An isoleucine flanked by two glycines marks the strand of the target, a ROK family protein from Clostridium haemolyticum, along which this 85-residue minibinder lies.

Target sequence: MRIGIDLGGTNIAAGLVDNNGVLVSKANVKTNLNDNGKFIIDDMVSLIKKLLDGNNLDINDLSSIGIGVPGTVRYEKGIVAECVNLGWKEIPLAENINYKIKEMFNTEKKRFNTN

Starting binder: MDIEVLSRKERGPIVFVELEIDGIEYKAPIDKEGNILLIRKEKSDIFPNWEEKGFLFIPLKPEPPLDGLSEEKVKERVEEVKEER

Predicted starting complex, target first:
């Protein structure tokens, strides 16, 4: 399975996509622009979790996440160089999402909640 | 299976393609490392203007084959389009 995210200045939309390209589930939230968009990454991770939980999946069922962002990207490191409508400058988006996913899904929850 | 590239736009190292595979239309951002997100265009409102945005992939594990679709054929066709000039 794969997840696609469209990060917009007004709405963040995320979709769970199967191996045939079918959008099997979707979720969205209004983009929180407060404090230079500092909450946006957590909201994106929460959407990922919502899609997985709502379909009885975990992070090991995902091959990749694809994210469309407004503005410019430094592709080698997945850094959003500038996105004025979000208040973002030099945001290490790929690193932060990857870190938060590993903390949320792979390290602890599966081991602690067997019942 | 016939794969037709309907449109192509580059933004940095990302190629945004629209494809027709056996009569069904898709969107697919593709990066230089072979990551792809293939999505049917019908009834999808999650990707209004992806080709006008920056795009990045977060690979979590090796990409599995697309069920009922030849991912290798899709990637080969897109590479042919990139090489046409």
């Amino acid at each position: 399975m794969r997840i696609g995210i469209d990060l917009g200045g007004t709405n963040i939309a995320a979709g769970l996509v199967d191996n045939n390209g079918v959008l099997v589930s979707k979720a969205n939230v209004k983009t929180n622009l407060n404090d230079n968009g500092k909450f946006i990454i957590d909201d994106m991770v929460s959407l990922i979790k919502k899609l997985l939980d709502g379909n009885n999946l975990d992070i090991n069922d995902l091959s990749s996440i694809g994210i469309g962002v407004p503005g410019t990207v430094r592709y080698e490191k997945g850094i959003v160089a500038e996105c004025v409508n979000l208040g973002w400058k030099e945001i290490p988006l790929a690193e932060n999402i990857n870190y938060k996913i590993k903390e949320m899904f792979n390290t602890e929850k599966k081991r602690f909640n067997t019942n | 299976m016939d794969i037709e590239v309907l449109s192509r736009k580059e933004r940095g190292p990302i190629v945004f393609v629209e494809l027709e595979i056996d009569g069904i239309e898709y969107k697919a951002p593709i990066d230089k490392e072979g990551n792809i997100l293939l999505i049917r265009k019908e009834k999808s409102d999650i990707f209004p203007n992806w080709e006008e945005k920056g795009f990045l992939f977060i690979p979590l594990k090796p990409e599995p084959p697309l069920d009922g679709l030849s991912e290798e054929k899709v990637k080969e066709r897109v590479e042919e389009v990139k090489e046409e000039r």

The binder's fourth strand, Gly54 to Ile58, forms backbone hydrogen bonds with that isoleucine, target Ile67, and with target Ile65 and Val69. Every swap is in the binder. All structures, and all verdicts on whether binding rises, falls or holds, are computed rather than measured.

## Design 1

Problem: What do I46Q, I58M and P65H do to the starting binder?

Solution: The modelled interaction gets far weaker. Binder Ile46 originally rests against target Ala14 and Leu23, and binder Ile58 against target Ala94 and Ile97. Disturbing these nonpolar contacts may be costly, but the variant cannot be placed reliably.

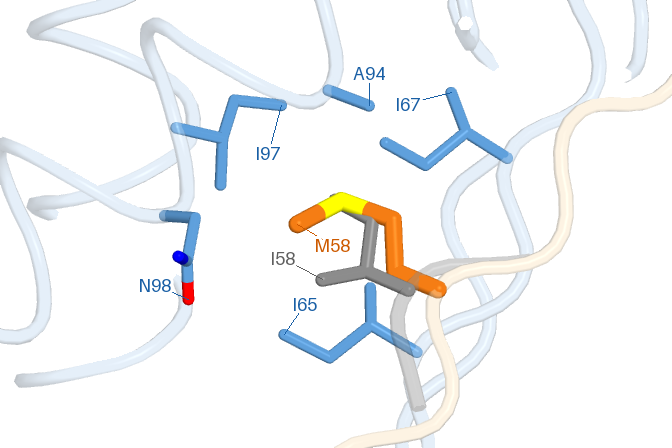
I58M, old side chain gray and new orange, with target Ile65, Ala94 and Ile97 in blue. In every panel, a dashed line is a polar contact in that particular model; some don't hold up in repeat predictions, and the text doesn't count them.

## Design 2

Problem: How do L37K, I58Q and P64A fare?

Solution: They rank far worse than the start, with no dependable binding arrangement. Binder Leu37 normally touches target Arg2 and Val17, so lysine might repel the arginine, while glutamine at 58 brings polarity to a nonpolar patch.

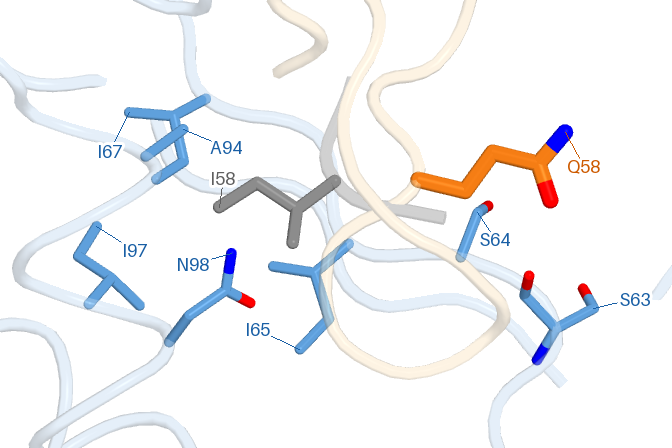
I58Q with target Ile67, Ala94 and Ile97.

## Design 3

Problem: What follows from I46W, F55N and E63Q?

Solution: The design scores far below the start. Tryptophan adds contacts with target Gly4 and Gly15, but asparagine gives up phenylalanine's close fit over target Gly66 to Gly68. Glutamine reduces the salt bridge with target Arg2 to a hydrogen bond. Either loss could contribute.

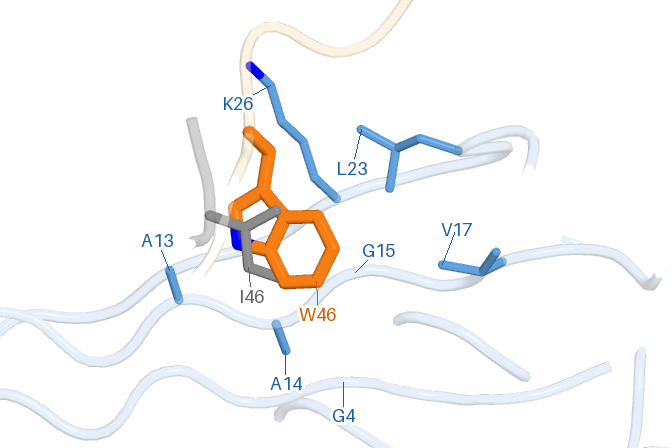
I46W with target Gly4, Ala14, Gly15 and Leu23.

## Design 4

Problem: Do the loop swaps L38T and W50L change predicted binding?

Solution: They diminish it sharply in the model, leaving the binder's placement uncertain. Binder Leu38 only grazes target Val17 and Gly21, and binder Trp50 has no consistent partner, so contacts do not explain this.

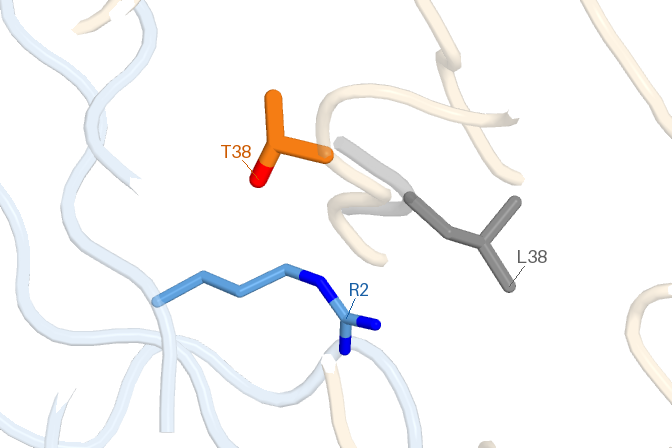
L38T near target Arg2, with the variant overlaid on the earlier design's pose.

## Design 5

Problem: Where do F55L, I58E and L69D rank?

Solution: Far worse than the start, without a trustworthy pose. Leucine removes the ring covering target Gly66 to Gly68, and glutamate would put a charge against target Ala94 and Ile97. Both are plausibly unfavorable.

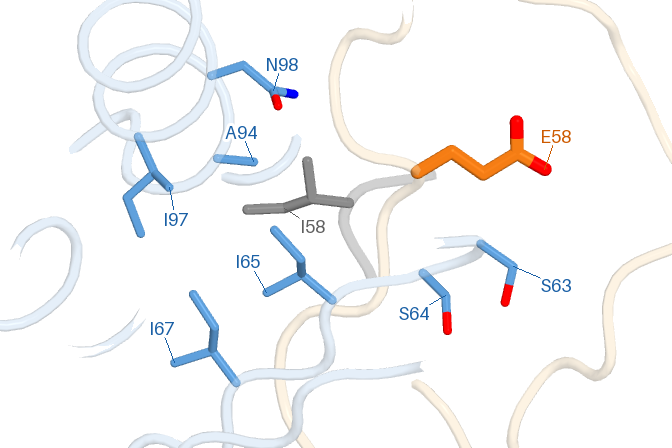
I58E with target Ile65, Ala94 and Ile97.

## Design 6

Problem: What is the effect of Y26F, L37V and I39K?

Solution: By the model, binding becomes much less likely, and no clear pose emerges. Binder Leu37 and Ile39 ordinarily share target Val17; shortening one and charging the other may spoil that hydrophobic cluster.

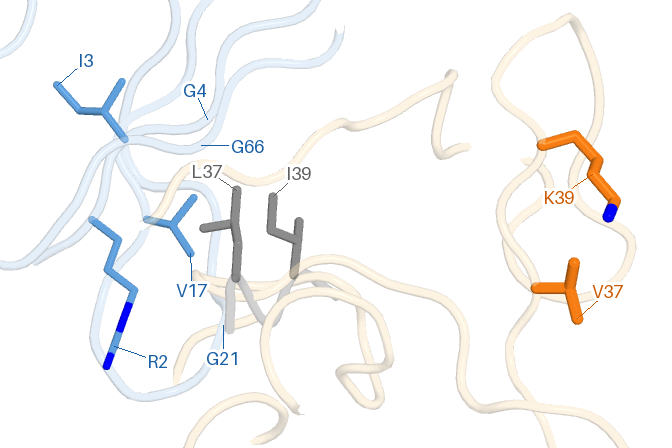
L37V and I39K near target Arg2 and Val17, overlaid on the earlier design's pose.

## Design 7

Problem: How does the binder respond to G54Y and P64W?

Solution: It scores about level with the start, so neither swap is kept. Tyrosine retains the backbone bond to target Val69 and adds contacts with target Gly71 and Thr72. Position 64 still lacks a steady partner.

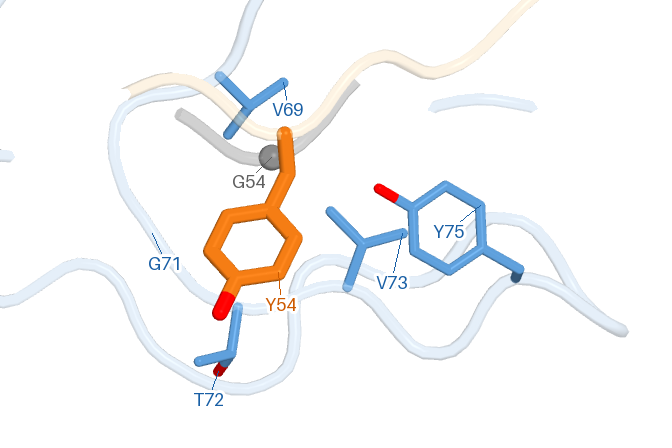
G54Y with target Val69, Gly71 and Thr72.

## Design 8

Problem: What comes of R11M, I36F and L60M?

Solution: The ranking hardly moves, and the start remains the best design so far. Binder Met60 keeps leucine's contacts along target Leu62 to Ile65 and also reaches target Ile59. Binder Phe36 preserves a backbone hydrogen bond to target Arg2, and binder Met11 gains one to target Tyr75.

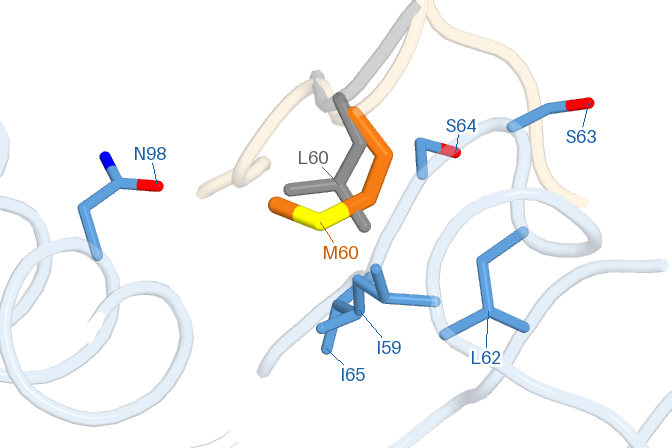
L60M with target Ile59, Leu62 and Ile65.

## Design 9

Problem: How do two arginines, Y26R and K61R, perform?

Solution: They score far below the start, with no reliable pose. Binder Lys61 originally bonds to the backbone of target Asn60 and Ser63, while binder Tyr26 only brushes the target. Losing that third-strand tyrosine might instead unsettle the binder's fold.

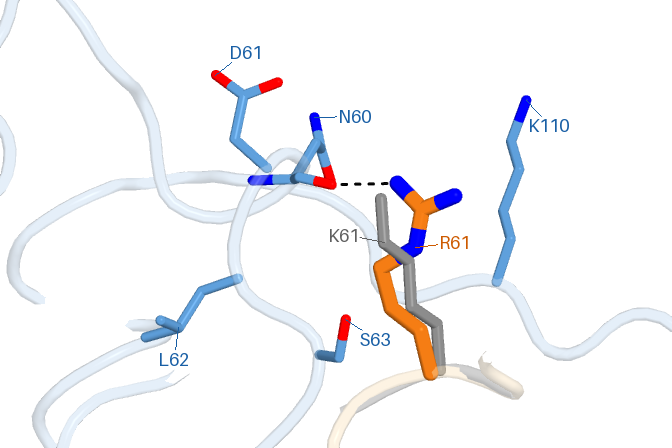
K61R with target Asn60, Leu62 and Ser63.

## Design 10

Problem: What happens with F55Y and L56F in the fourth strand?

Solution: The modelled interaction gets stronger, making this the best design so far. Tyrosine still covers target Gly66 to Gly68. Phenylalanine keeps the backbone bond to target Ile67 and trades target Val73 for Val69, Leu93 and Ala94, perhaps filling the space between strand and helix better. A salt bridge to target Lys26 disappears, and neither swap is tested alone.

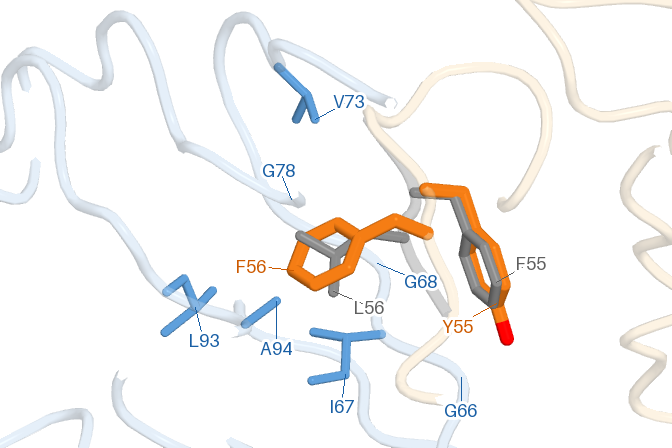
F55Y and L56F with target Gly66 to Gly68, Leu93 and Ala94.

## Design 11

Problem: At the same positions, what do Y55T and F56W do?

Solution: They are predicted to diminish binding greatly relative to Design 10. Threonine merely skims the surface tyrosine covers. Tryptophan keeps target Leu93 and Ala94 but loses target Val69 and Gly78, and binder Ile58 loses contacts too, possibly through crowding.

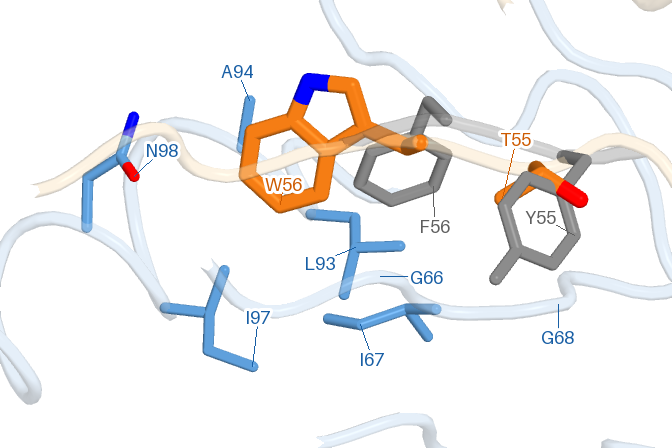
Y55T and F56W with target Ile67, Gly68, Leu93 and Ala94.

## Design 12

Problem: How do I39Q, P48F and R77M compare with Design 10?

Solution: They rank worse. Phenylalanine gains contact with target Gly4 to Asp6, and methionine removes a positive charge near target Arg2. However, glutamine loses isoleucine's contact with target Val17, which may outweigh those changes.

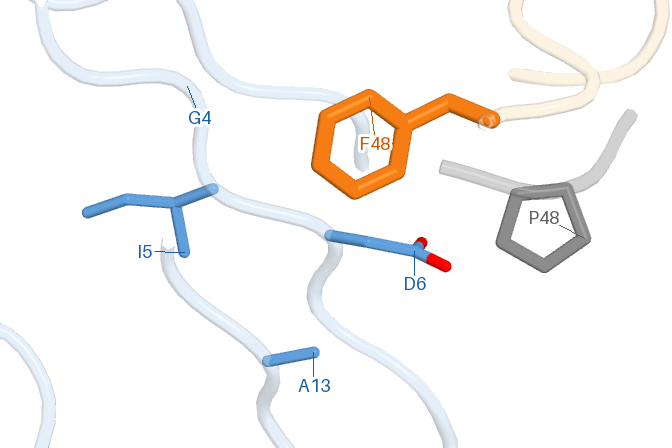
P48F with target Gly4, Ile5 and Asp6.

## Design 13

Problem: What results from Y26R, I58A and K61Y?

Solution: The design scores far below Design 10, and its placement is unresolved. Alanine is probably too short to replace isoleucine against target Ile67, Ala94 and Ile97, though the other swaps may share responsibility.

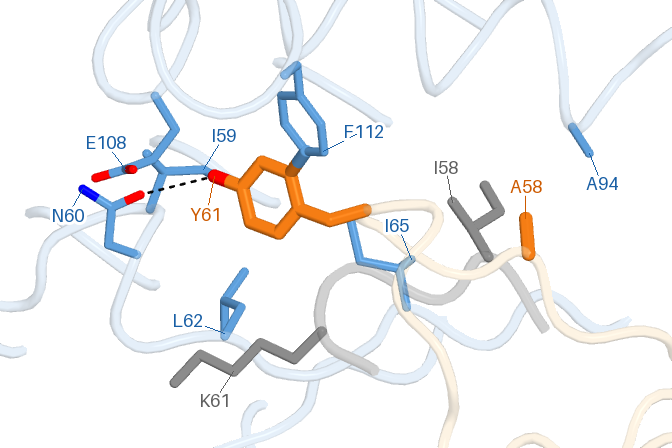
I58A and K61Y with target Asn60, Leu62, Ile65 and Ala94.

## Design 14

Problem: How does the model treat F47L, Y55K and K61R?

Solution: It finds binding much less likely and settles on no convincing pose. The swaps remove rings lying on target Gly4 and Ile5 and on target Gly66 to Gly68. Glycine leaves backbone exposed, which probably suits flat aromatic side chains.

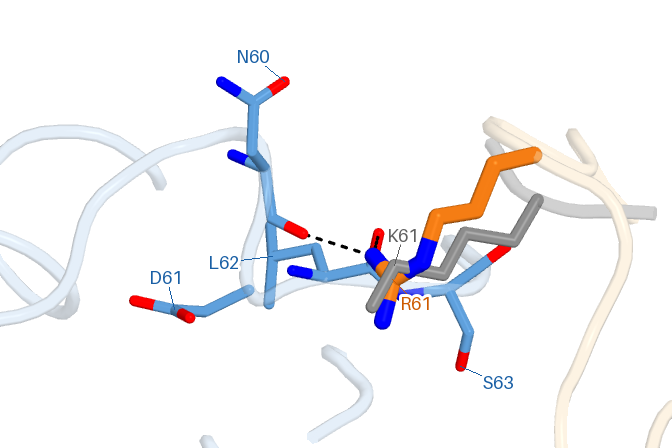
K61R with target Asn60 to Ser63.

## Design 15

Problem: Where do I14L, Y55E and K82R leave the binder?

Solution: It ranks far worse than Design 10. Of tyrosine's partners, glutamate keeps only target Gly68, a likely cause. Arginine preserves lysine's hydrogen bond to target Asn20, and position 14 has no steady contact before or after.

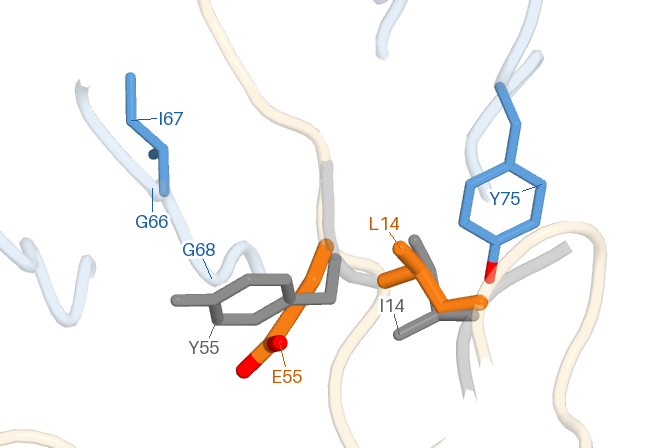
Y55E and I14L with target Gly66 to Gly68 and Tyr75.

## Design 16

Problem: What do N35Y, K43N and K82L bring?

Solution: They are predicted to boost binding over Design 10, and all are kept. Binder Tyr35 and Asn43 turn glancing contacts into closer ones with target Ser64 and Leu23, respectively. Binder Leu82 rests against target Asn20 instead of hydrogen bonding to it. Added packing may explain the shared gain.

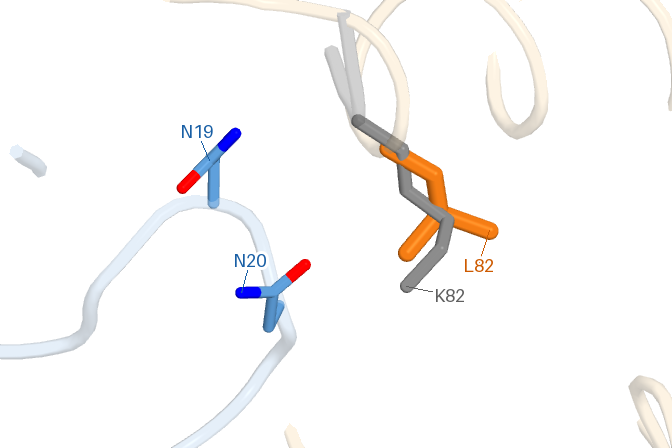
K82L with target Asn19 and Asn20.

## Design 17

Problem: How do the loop swaps P13D and K61S fare?

Solution: The modelled interaction gets weaker than in Design 16. Aspartate still touches target Tyr75. Serine keeps the backbone bond to target Ser63 but loses lysine's bond to target Asn60 and its packing against target Leu62 and Ser63, plausibly for lack of reach.

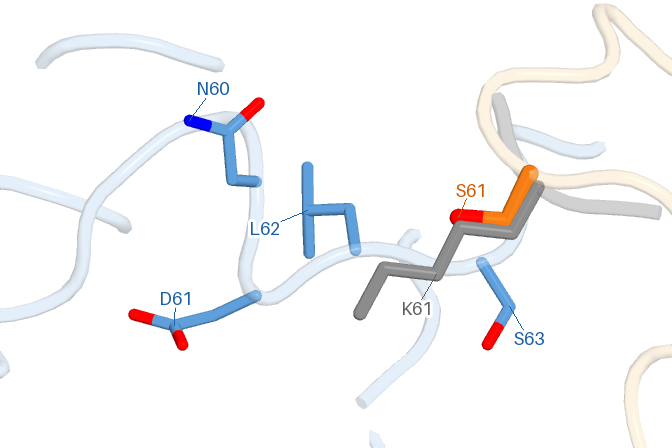
K61S with target Asn60, Leu62 and Ser63.

## What this target wants

Design 16 is the overall best and ranks far better than the start, carrying N35Y, K43N, F55Y, L56F and K82L.

Final binder: MDIEVLSRKERGPIVFVELEIDGIEYKAPIDKEGYILLIRKENSDIFPNWEEKGYFFIPLKPEPPLDGLSEEKVKERVEEVLEER

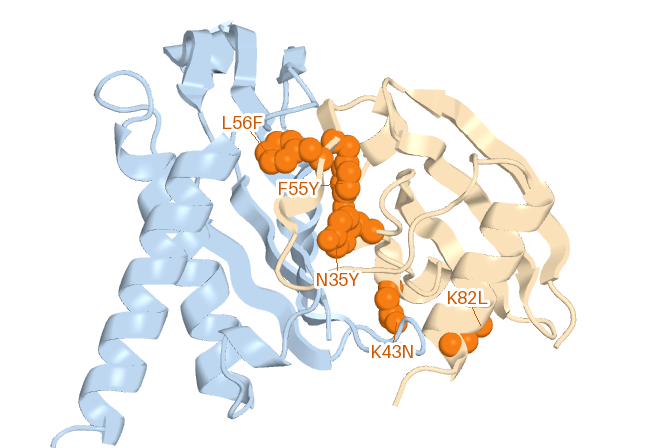
The final complex, target pale blue and binder pale orange, with side chains that differ from the start as orange spheres.

The predictions favor a binder strand paired with target Ile65 to Val69. It carries tyrosine or phenylalanine at 55 over the glycines, phenylalanine at 56 toward target Leu93 and Ala94, and isoleucine at 58 against target Ala94 and Ile97.

Around that strand, they favor keeping binder Leu37 and Ile39 on target Val17, binder Phe47 on target Gly4, binder Lys61 by target Asn60, and binder Glu63 opposite target Arg2, with added packing at binder positions 35, 43 and 82.

They disfavor designs that lose the ring at 55, replace binder Ile58 or Lys61, or put polar side chains against target Val17. Because the swaps always come in groups, each single-position preference remains an inference.